# A minibinder against a GIY-YIG domain protein

The binder covered a patch of helices, strand and loops on a GIY-YIG domain-containing protein from the Asgard group, a surface where methionine and tyrosine side chains lay beside charged ones. All structures and outcomes here were computed rather than measured, and real binding may differ.

Target sequence: MYFVYIIETEDGTYYTGMTNDLARRFQEHLSGNSKSAAYLKMHKPEYVVYMTECSTRADAMCLEQQLKKDYNLKMERIGPRRDIREVIDTELSYR

Starting binder sequence: SPEEERERRVEAHIEWARRSSLELKDLLDRKVASGEITEEEAHEIKMGKAKELDETLEAIEAAQ

Co-folded model of the target and the binder:
Amino acid sequence: MYFVYIIETEDGTYYTGMTNDLARRFQEHLSGNSKSAAYLKMHKPEYVVYMTECSTRADAMCLEQQLKKDYNLKMERIGPRRDIREVIDTELSYR
Amino acid sequence: SPEEERERRVEAHIEWARRSSLELKDLLDRKVASGEITEEEAHEIKMGKAKELDETLEAIEAAQ
């Protein structure tokens, strides 16, 4: 199972990513350590504004690339803000 | 050591980039509120800045 997501940063920009372990990846992004995306070290993550599940890695990769390259598609998919820390807590509660 | 100096440059850039991006956001938010630019125009400007900052960090990390 793979997730494709969009994070809104505190400085009002958007970061698109994918992962097979949502809680771990978001915790890495919040920490700002060597495993965090370089972009999110400079643009602190604040909200999740889009998230969907893909059954295959290939589908997730395709969607991630589309969202990275197509601003209009990205804006169409952006929805209500969820605090990234709350998303982590929710994901961990399923374990 | 060379690794310590690289780490200091990386950390300094990250701190500067965060401050710079927040200052730019504040300026652009005011311009959107006054109607000088649209939210889409402000977003495009912020993304251009973000790309510039990311490229600079990559260059710093590549210089070893």
């Amino acid at each position: 199972m793979y997730f494709v997501y969009i994070i809104e940063t505190e400085d009002g920009t958007y970061y698109t990513g994918m992962t097979n372990d949502l809680a771990r990846r978001f915790q890495e992004h919040l920490s700002g350590n060597s495993k965090s995306a370089a972009y999110l070290k400079m643009h602190k993550p604040e909200y999740v504004v889009y998230m969907t599940e893909c059954s295959t890695r290939a589908d997730a990769m395709c969607l991630e690339q589309q969202l990275k390259k197509d601003y209009n598609l990205k804006m169409e998919r952006i929805g209500p803000r969820r605090d990234i820390r709350e998303v982590i807590d929710t994901e961990l509660s399923y374990r | 050591s060379p690794e310590e100096e690289r780490e200091r440059r990386v950390e300094a850039h990250i701190e500067w980039a965060r401050r710079s991006s927040l200052e730019l956001k504040d300026l652009l938010d005011r311009k959107v509120a006054s109607g000088e630019i649209t939210e889409e125009e402000a977003h495009e400007i912020k993304m251009g800045k973000a790309k510039e900052l990311d490229e600079t960090l990559e260059a710093i990390e590549a210089a070893q």

The 64-residue binder used two helices. Helix 1 ran from target K41 and M42 to the target loop holding E10 and D11, while helix 2 stretched from target Y71 past T13 and Y39 to M42. Each variant was made from the current lead, initially the starting design. Below, residues belong to the binder unless assigned to the target.

## The contacts at target Y71 and K41

E40R reversed the charge of a helix 2 glutamate that rested against target Y71. The mutation had little or no predicted effect on binding and was not kept. The arginine stayed against target Y71 and added a hydrogen bond to target N72, which on its own apparently counted for little.

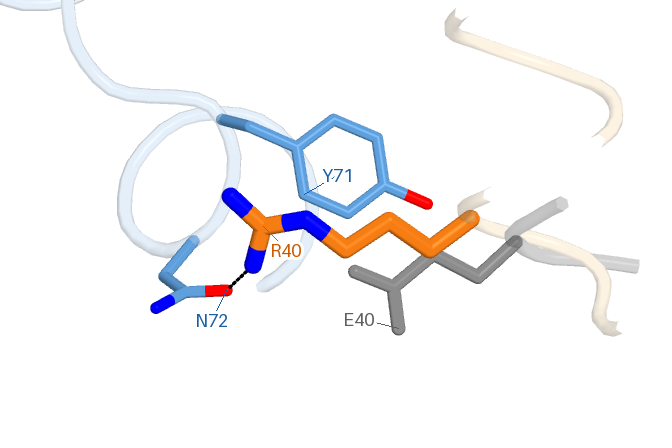
E40R beside target Y71 and N72, with the old side chain in gray, the new one in orange and target residues in blue. Only one of the repeated predictions is pictured each time, with dashes for its possible hydrogen bonds; the description keeps to bonds found in a majority of the models.

R18F replaced a helix 1 arginine that lay against target M42 and hydrogen-bonded to the backbone of target K41. This variant was predicted to be a far weaker binder than the current lead. It could not be placed reliably on the target, perhaps because a phenylalanine side chain cannot donate that hydrogen bond.

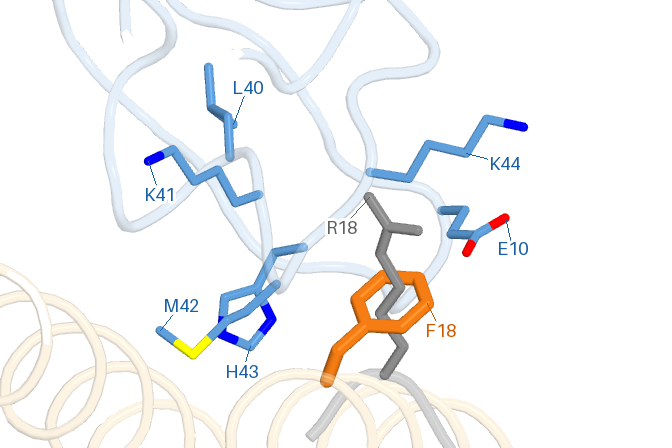
R18F overlaid on the earlier design's pose, near target E10 and L40 through K44.

R18V+H43L changed the same arginine along with a helix 2 histidine that touched target Y71. Predicted binding strength was far below the current lead's, and no dependable arrangement emerged. Valine also lacks a side-chain donor, although either mutation could have been responsible.

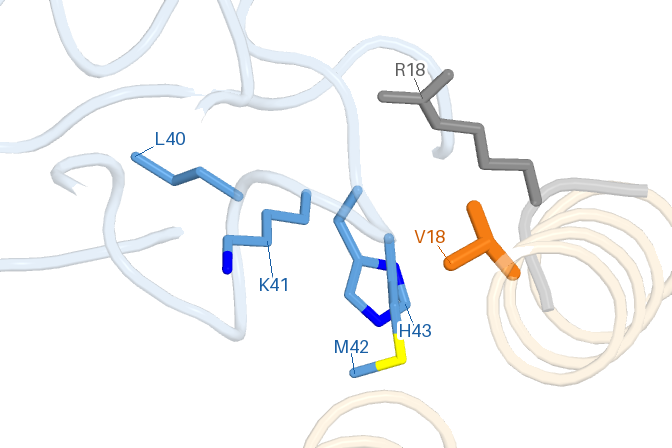
R18V overlaid on the earlier design's pose, near target L40, K41, M42 and H43.

## The surface around target M42 and D11

E40R+K46H+D54L altered three helix 2 positions. E40 touched target Y71, K46 lay against target G12 and hydrogen-bonded to its backbone, and D54 met target M42. The predicted verdict was a gain, and this variant became the current lead.

R40 again contacted target Y71 and N72, H46 moved onto target T13, and L54 met target A38 as well as M42. Elsewhere, A50 lost touch with target H43. Leucine plausibly suited its nonpolar neighbors better than a charged aspartate had, but its contribution was never isolated.

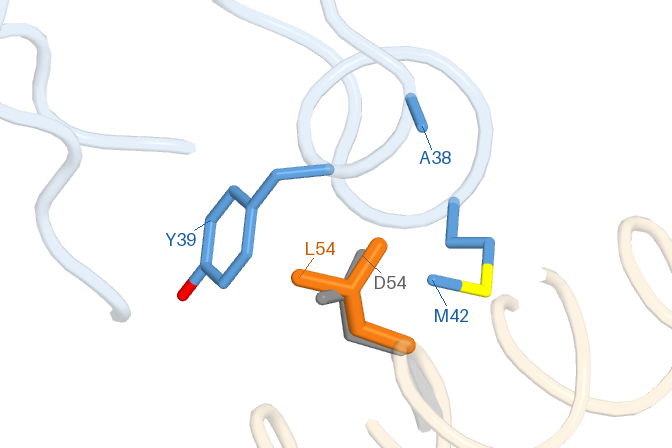
D54L beside target A38, Y39 and M42.

R18N+R40Q exchanged two arginines for neutral amides, one at target K41 and M42, the other at target Y71 and N72. Carrying both, the binder was expected to bind far worse than the current lead. Its placement was uncertain. Asparagine can donate hydrogen bonds but is short, so the results at position 18 suggested a need for arginine's reach or charge as well, though R40Q may have contributed.

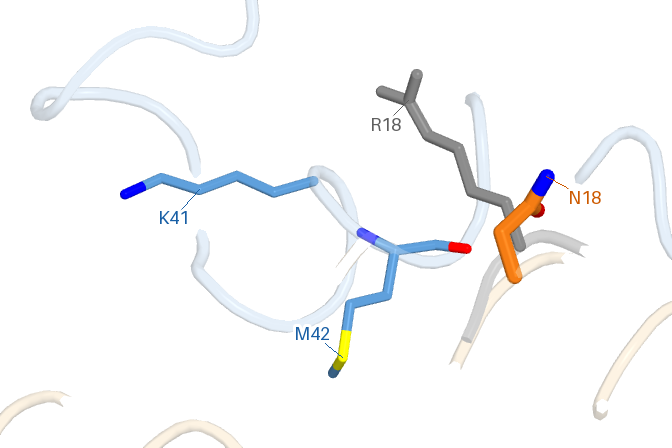
R18N overlaid on the earlier design's pose, near target K41 and M42.

H13G+S21R+A50S involved both helices. On helix 1, H13 grazed target M42 and S21 hydrogen-bonded to target D11, while on helix 2, A50 sat against target Y39. Together the mutations were predicted to impair binding severely, leaving no trustworthy contacts to inspect. Glycine may have loosened the helix, or the larger side chains may have crowded the interface.

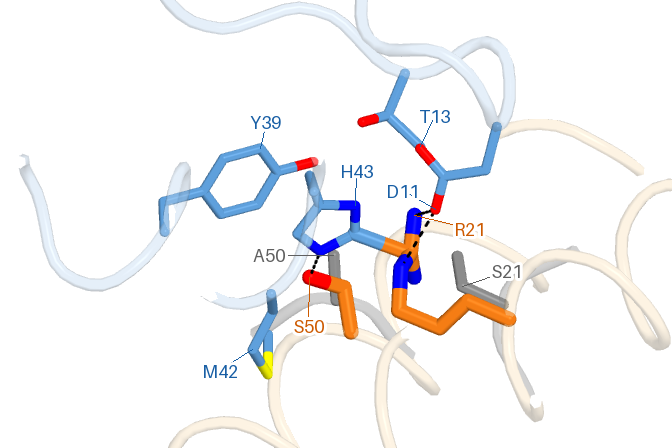
S21R and A50S with target D11, T13, Y39, M42 and H43.

L22K+E39H+E61G replaced a helix 1 leucine lying against target E10 and D11, plus helix 2 glutamates that only brushed target Y71 and K41, respectively. The variant was a much weaker predicted binder than the current lead and had no well-defined position. Lysine might seem suited to an acidic loop, but any attraction may have been outweighed by lost leucine packing or by glycine's cost to the helix.

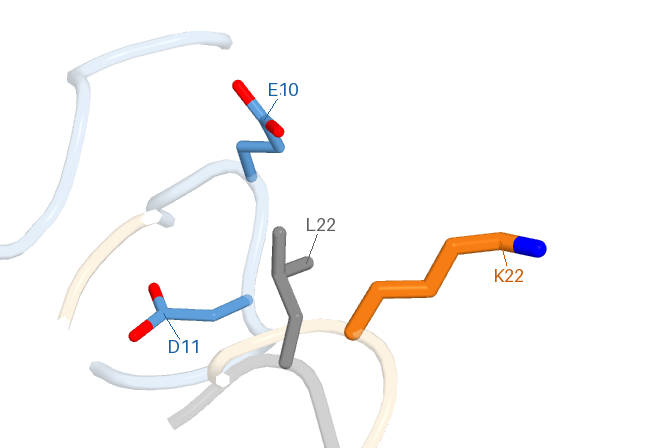
L22K overlaid on the earlier design's pose, near target E10 and D11.

S21K+H43M+L53M changed the serine bonded to target D11, the histidine now touching target Y14 and Y71, and a helix 2 leucine on target M42. Computed binding strength fell far below the current lead's, with no reliable complex. Both variants with a long, positive residue at position 21 had fared badly, hinting that serine's small size mattered, though each carried other mutations.

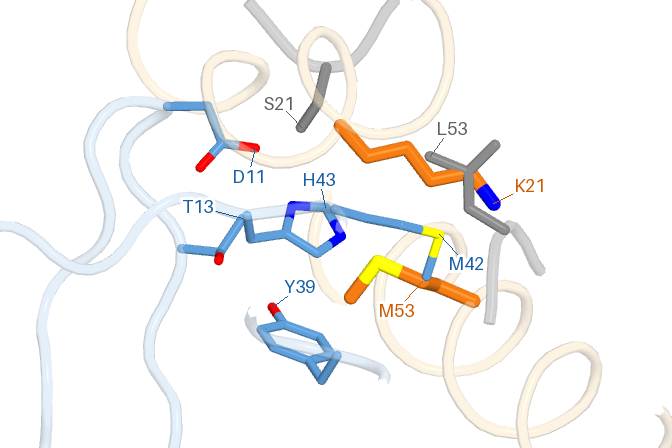
S21K and L53M overlaid on the earlier design's pose, near target D11, T13, Y39, M42 and H43.

L22F+A50G+L54I altered the contacts of L22 with target E10 and D11, A50 with target Y39, and L54 with target A38 and M42. The predicted verdict was a large loss, and the new contacts could not be established. Glycine and isoleucine favor helices less than the residues they replaced, and phenylalanine adds bulk, so several causes were possible.

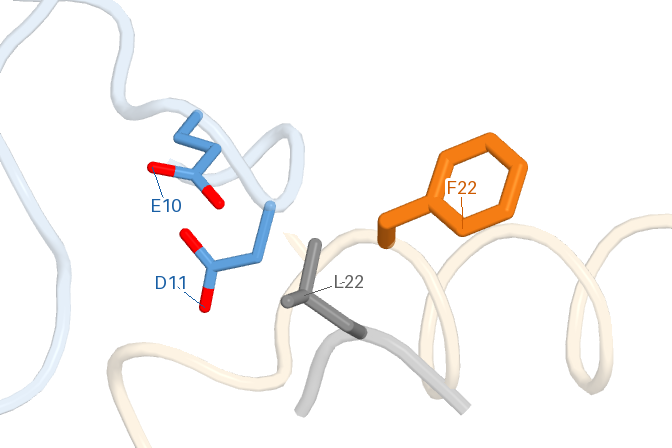
L22F overlaid on the earlier design's pose, near target E10 and D11.

I14Y+R40M replaced a helix 1 isoleucine against target K41 and M42 and the arginine at target Y71 and N72. With this pair, the design was expected to bind much worse than the current lead. No clear binding geometry emerged. Tyrosine may have been too large, whereas losing the bond to target N72 seemed a less likely cause, since adding it had changed little.

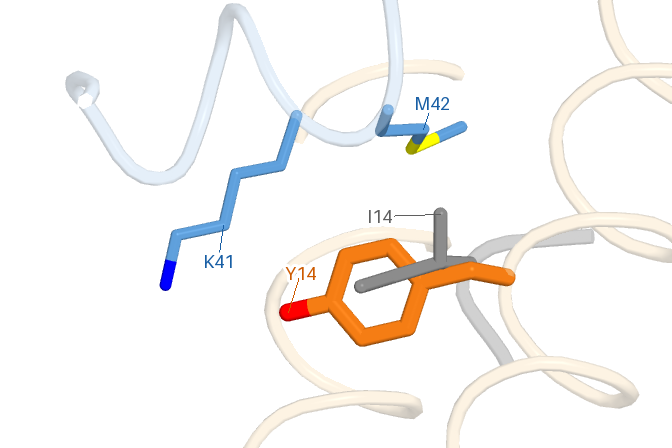
I14Y beside target K41 and M42.

R40E+A50R restored the original glutamate near target Y71 and N72 and replaced the alanine against target Y39. These mutations sharply impaired predicted binding, and the binder's position was unresolved. The starting design had accommodated E40, which cast more suspicion on putting a long, charged arginine in the space of a methyl group.

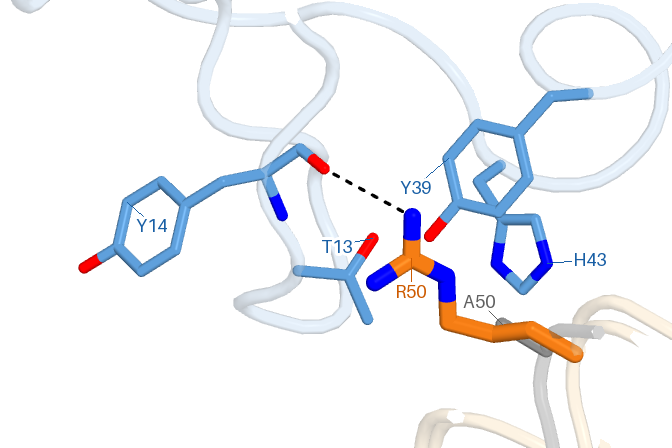
A50R among target T13, Y14, Y39 and H43.

A17T+E39W changed a helix 1 alanine on target M42 and the glutamate that skimmed target Y71. The variant was modelled as a far weaker binder than the current lead, without a credible placement. Threonine's polar, branched side chain may have suited the methionine poorly, or tryptophan may have crowded the edge of the site.

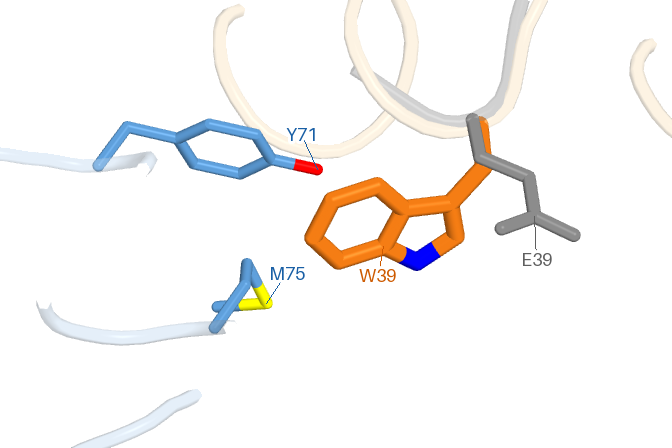
E39W overlaid on the earlier design's pose, near target Y71 and M75.

## The middle of helix 1

W16E replaced a tryptophan that made no consistent contact with the target. Predicted binding strength rose, and this variant became the current lead. The glutamate made no lasting contact either, so the contacts did not explain the gain.

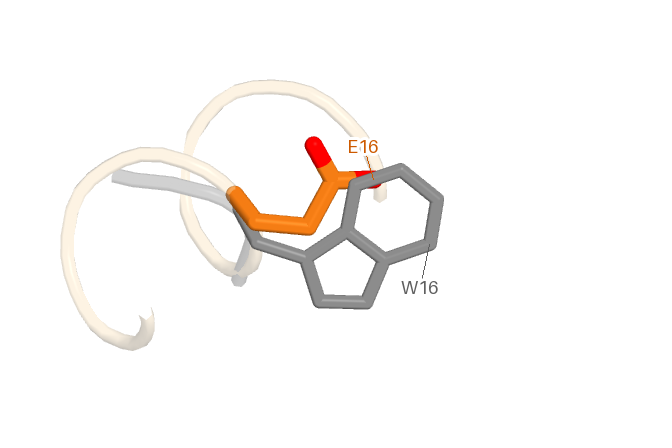
W16E on the binder, with no target residue close enough to be drawn.

E15A+A17L changed a glutamate with no regular target partner and the alanine on target M42. The computed verdict was a gain, and both mutations joined the current lead.

A15 still had no regular partner, while L17 lay against target M42. R18 gained a hydrogen bond to the backbone of target M42, and A50 gained a contact with target T13 and a backbone hydrogen bond with target H43. Meanwhile, I14 lost target K41 and M42, and L22 lost target E10. Leucine, nonpolar and more comfortable in a helix than threonine, may have covered the methionine better and reseated the binder, but the two mutations were not tested separately.

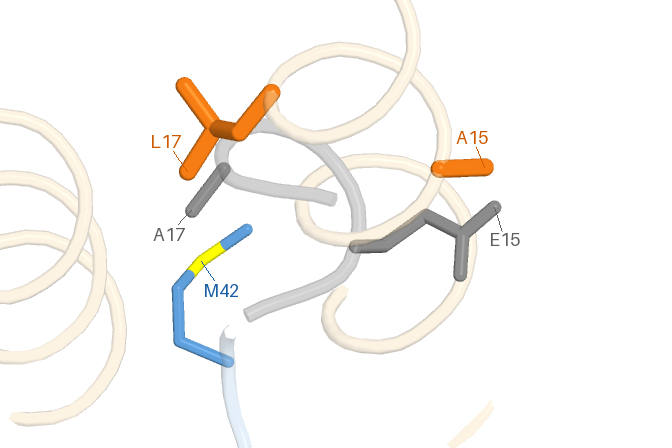
A17L and E15A, shown with target M42.

## Helix 2 along target A38 and Y39

A50V enlarged the alanine now nestled among target T13, Y39 and H43. Carrying valine, the binder was predicted to bind far worse than the current lead, and it could not be positioned with any certainty. This single mutation gave the clearest evidence about position 50, where there was probably no room for two more methyl groups.

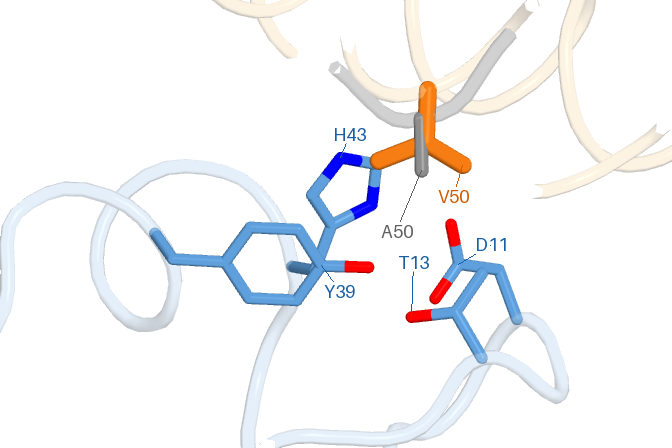
A50V overlaid on the earlier design's pose, near target D11, T13, Y39 and H43.

E58A shortened a glutamate in marginal contact with target A38. It left predicted binding about the same and was not kept. A58 had no persistent target contact, K25 regained a contact with target D11, and L54 lost one with target M42. Position 58 seemed peripheral to the interface.

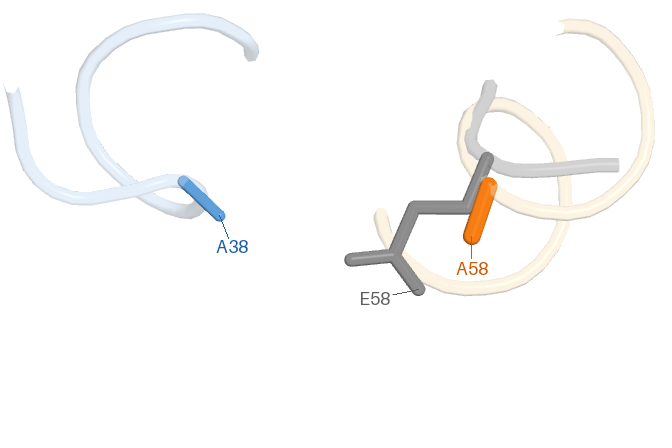
E58A near target A38.

R40L+A50V+L57W changed R40, by then touching only target Y71, the alanine among target T13, Y39 and H43, and a leucine on target M42. This variant was a far weaker predicted binder than the current lead, with no convincing placement. A50V alone had produced a similar result, so little could be learned about its companions.

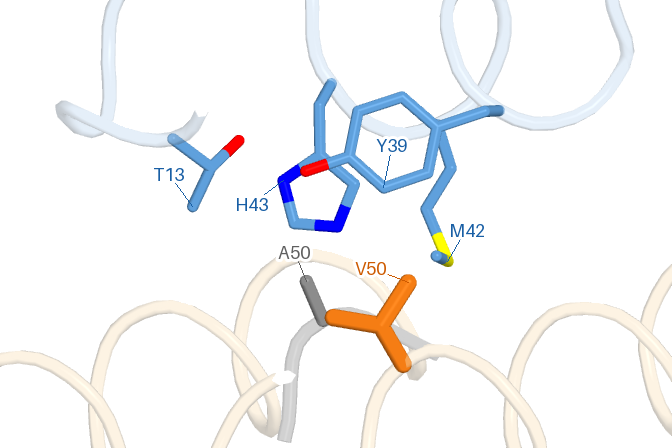
A50V among target T13, Y39, M42 and H43.

## The interface as a whole

The best design carried E15A+W16E+A17L+E40R+K46H+D54L. It was predicted to bind far better than the starting design, and its interface was modelled with confidence.

Final binder sequence: SPEEERERRVEAHIAELRRSSLELKDLLDRKVASGEITEREAHEIHMGKAKELLETLEAIEAAQ

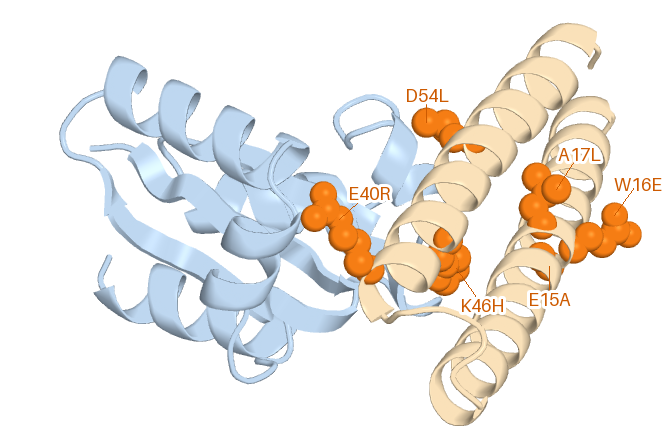
The final complex, with the target in pale blue, the binder in pale orange and side chains that differ from the start as orange spheres.

The predictions favored a nonpolar cluster around target M42, supplied by L17, L53, L54 and L57. Beside it, they favored arginine at position 18, long enough to hydrogen-bond to the target backbone at K41 and M42. At target D11, the best design retained a small hydrogen-bonding S21 and a nonpolar L22. K25, H46 and M47 covered the target strand at G12 and T13, and binder H43 met target Y14 and Y71. Position 40 accepted either glutamate or arginine in the starting design.

Position 50 appeared to need alanine, small enough to fit against target T13, Y39 and H43 while still supporting the helix. The predictions argued most directly against valine there and phenylalanine at position 18. Less certainly, because the mutations came in groups, they disfavored the other replacements tried at those two positions, long positive side chains at positions 21 and 22, and new glycines in either helix.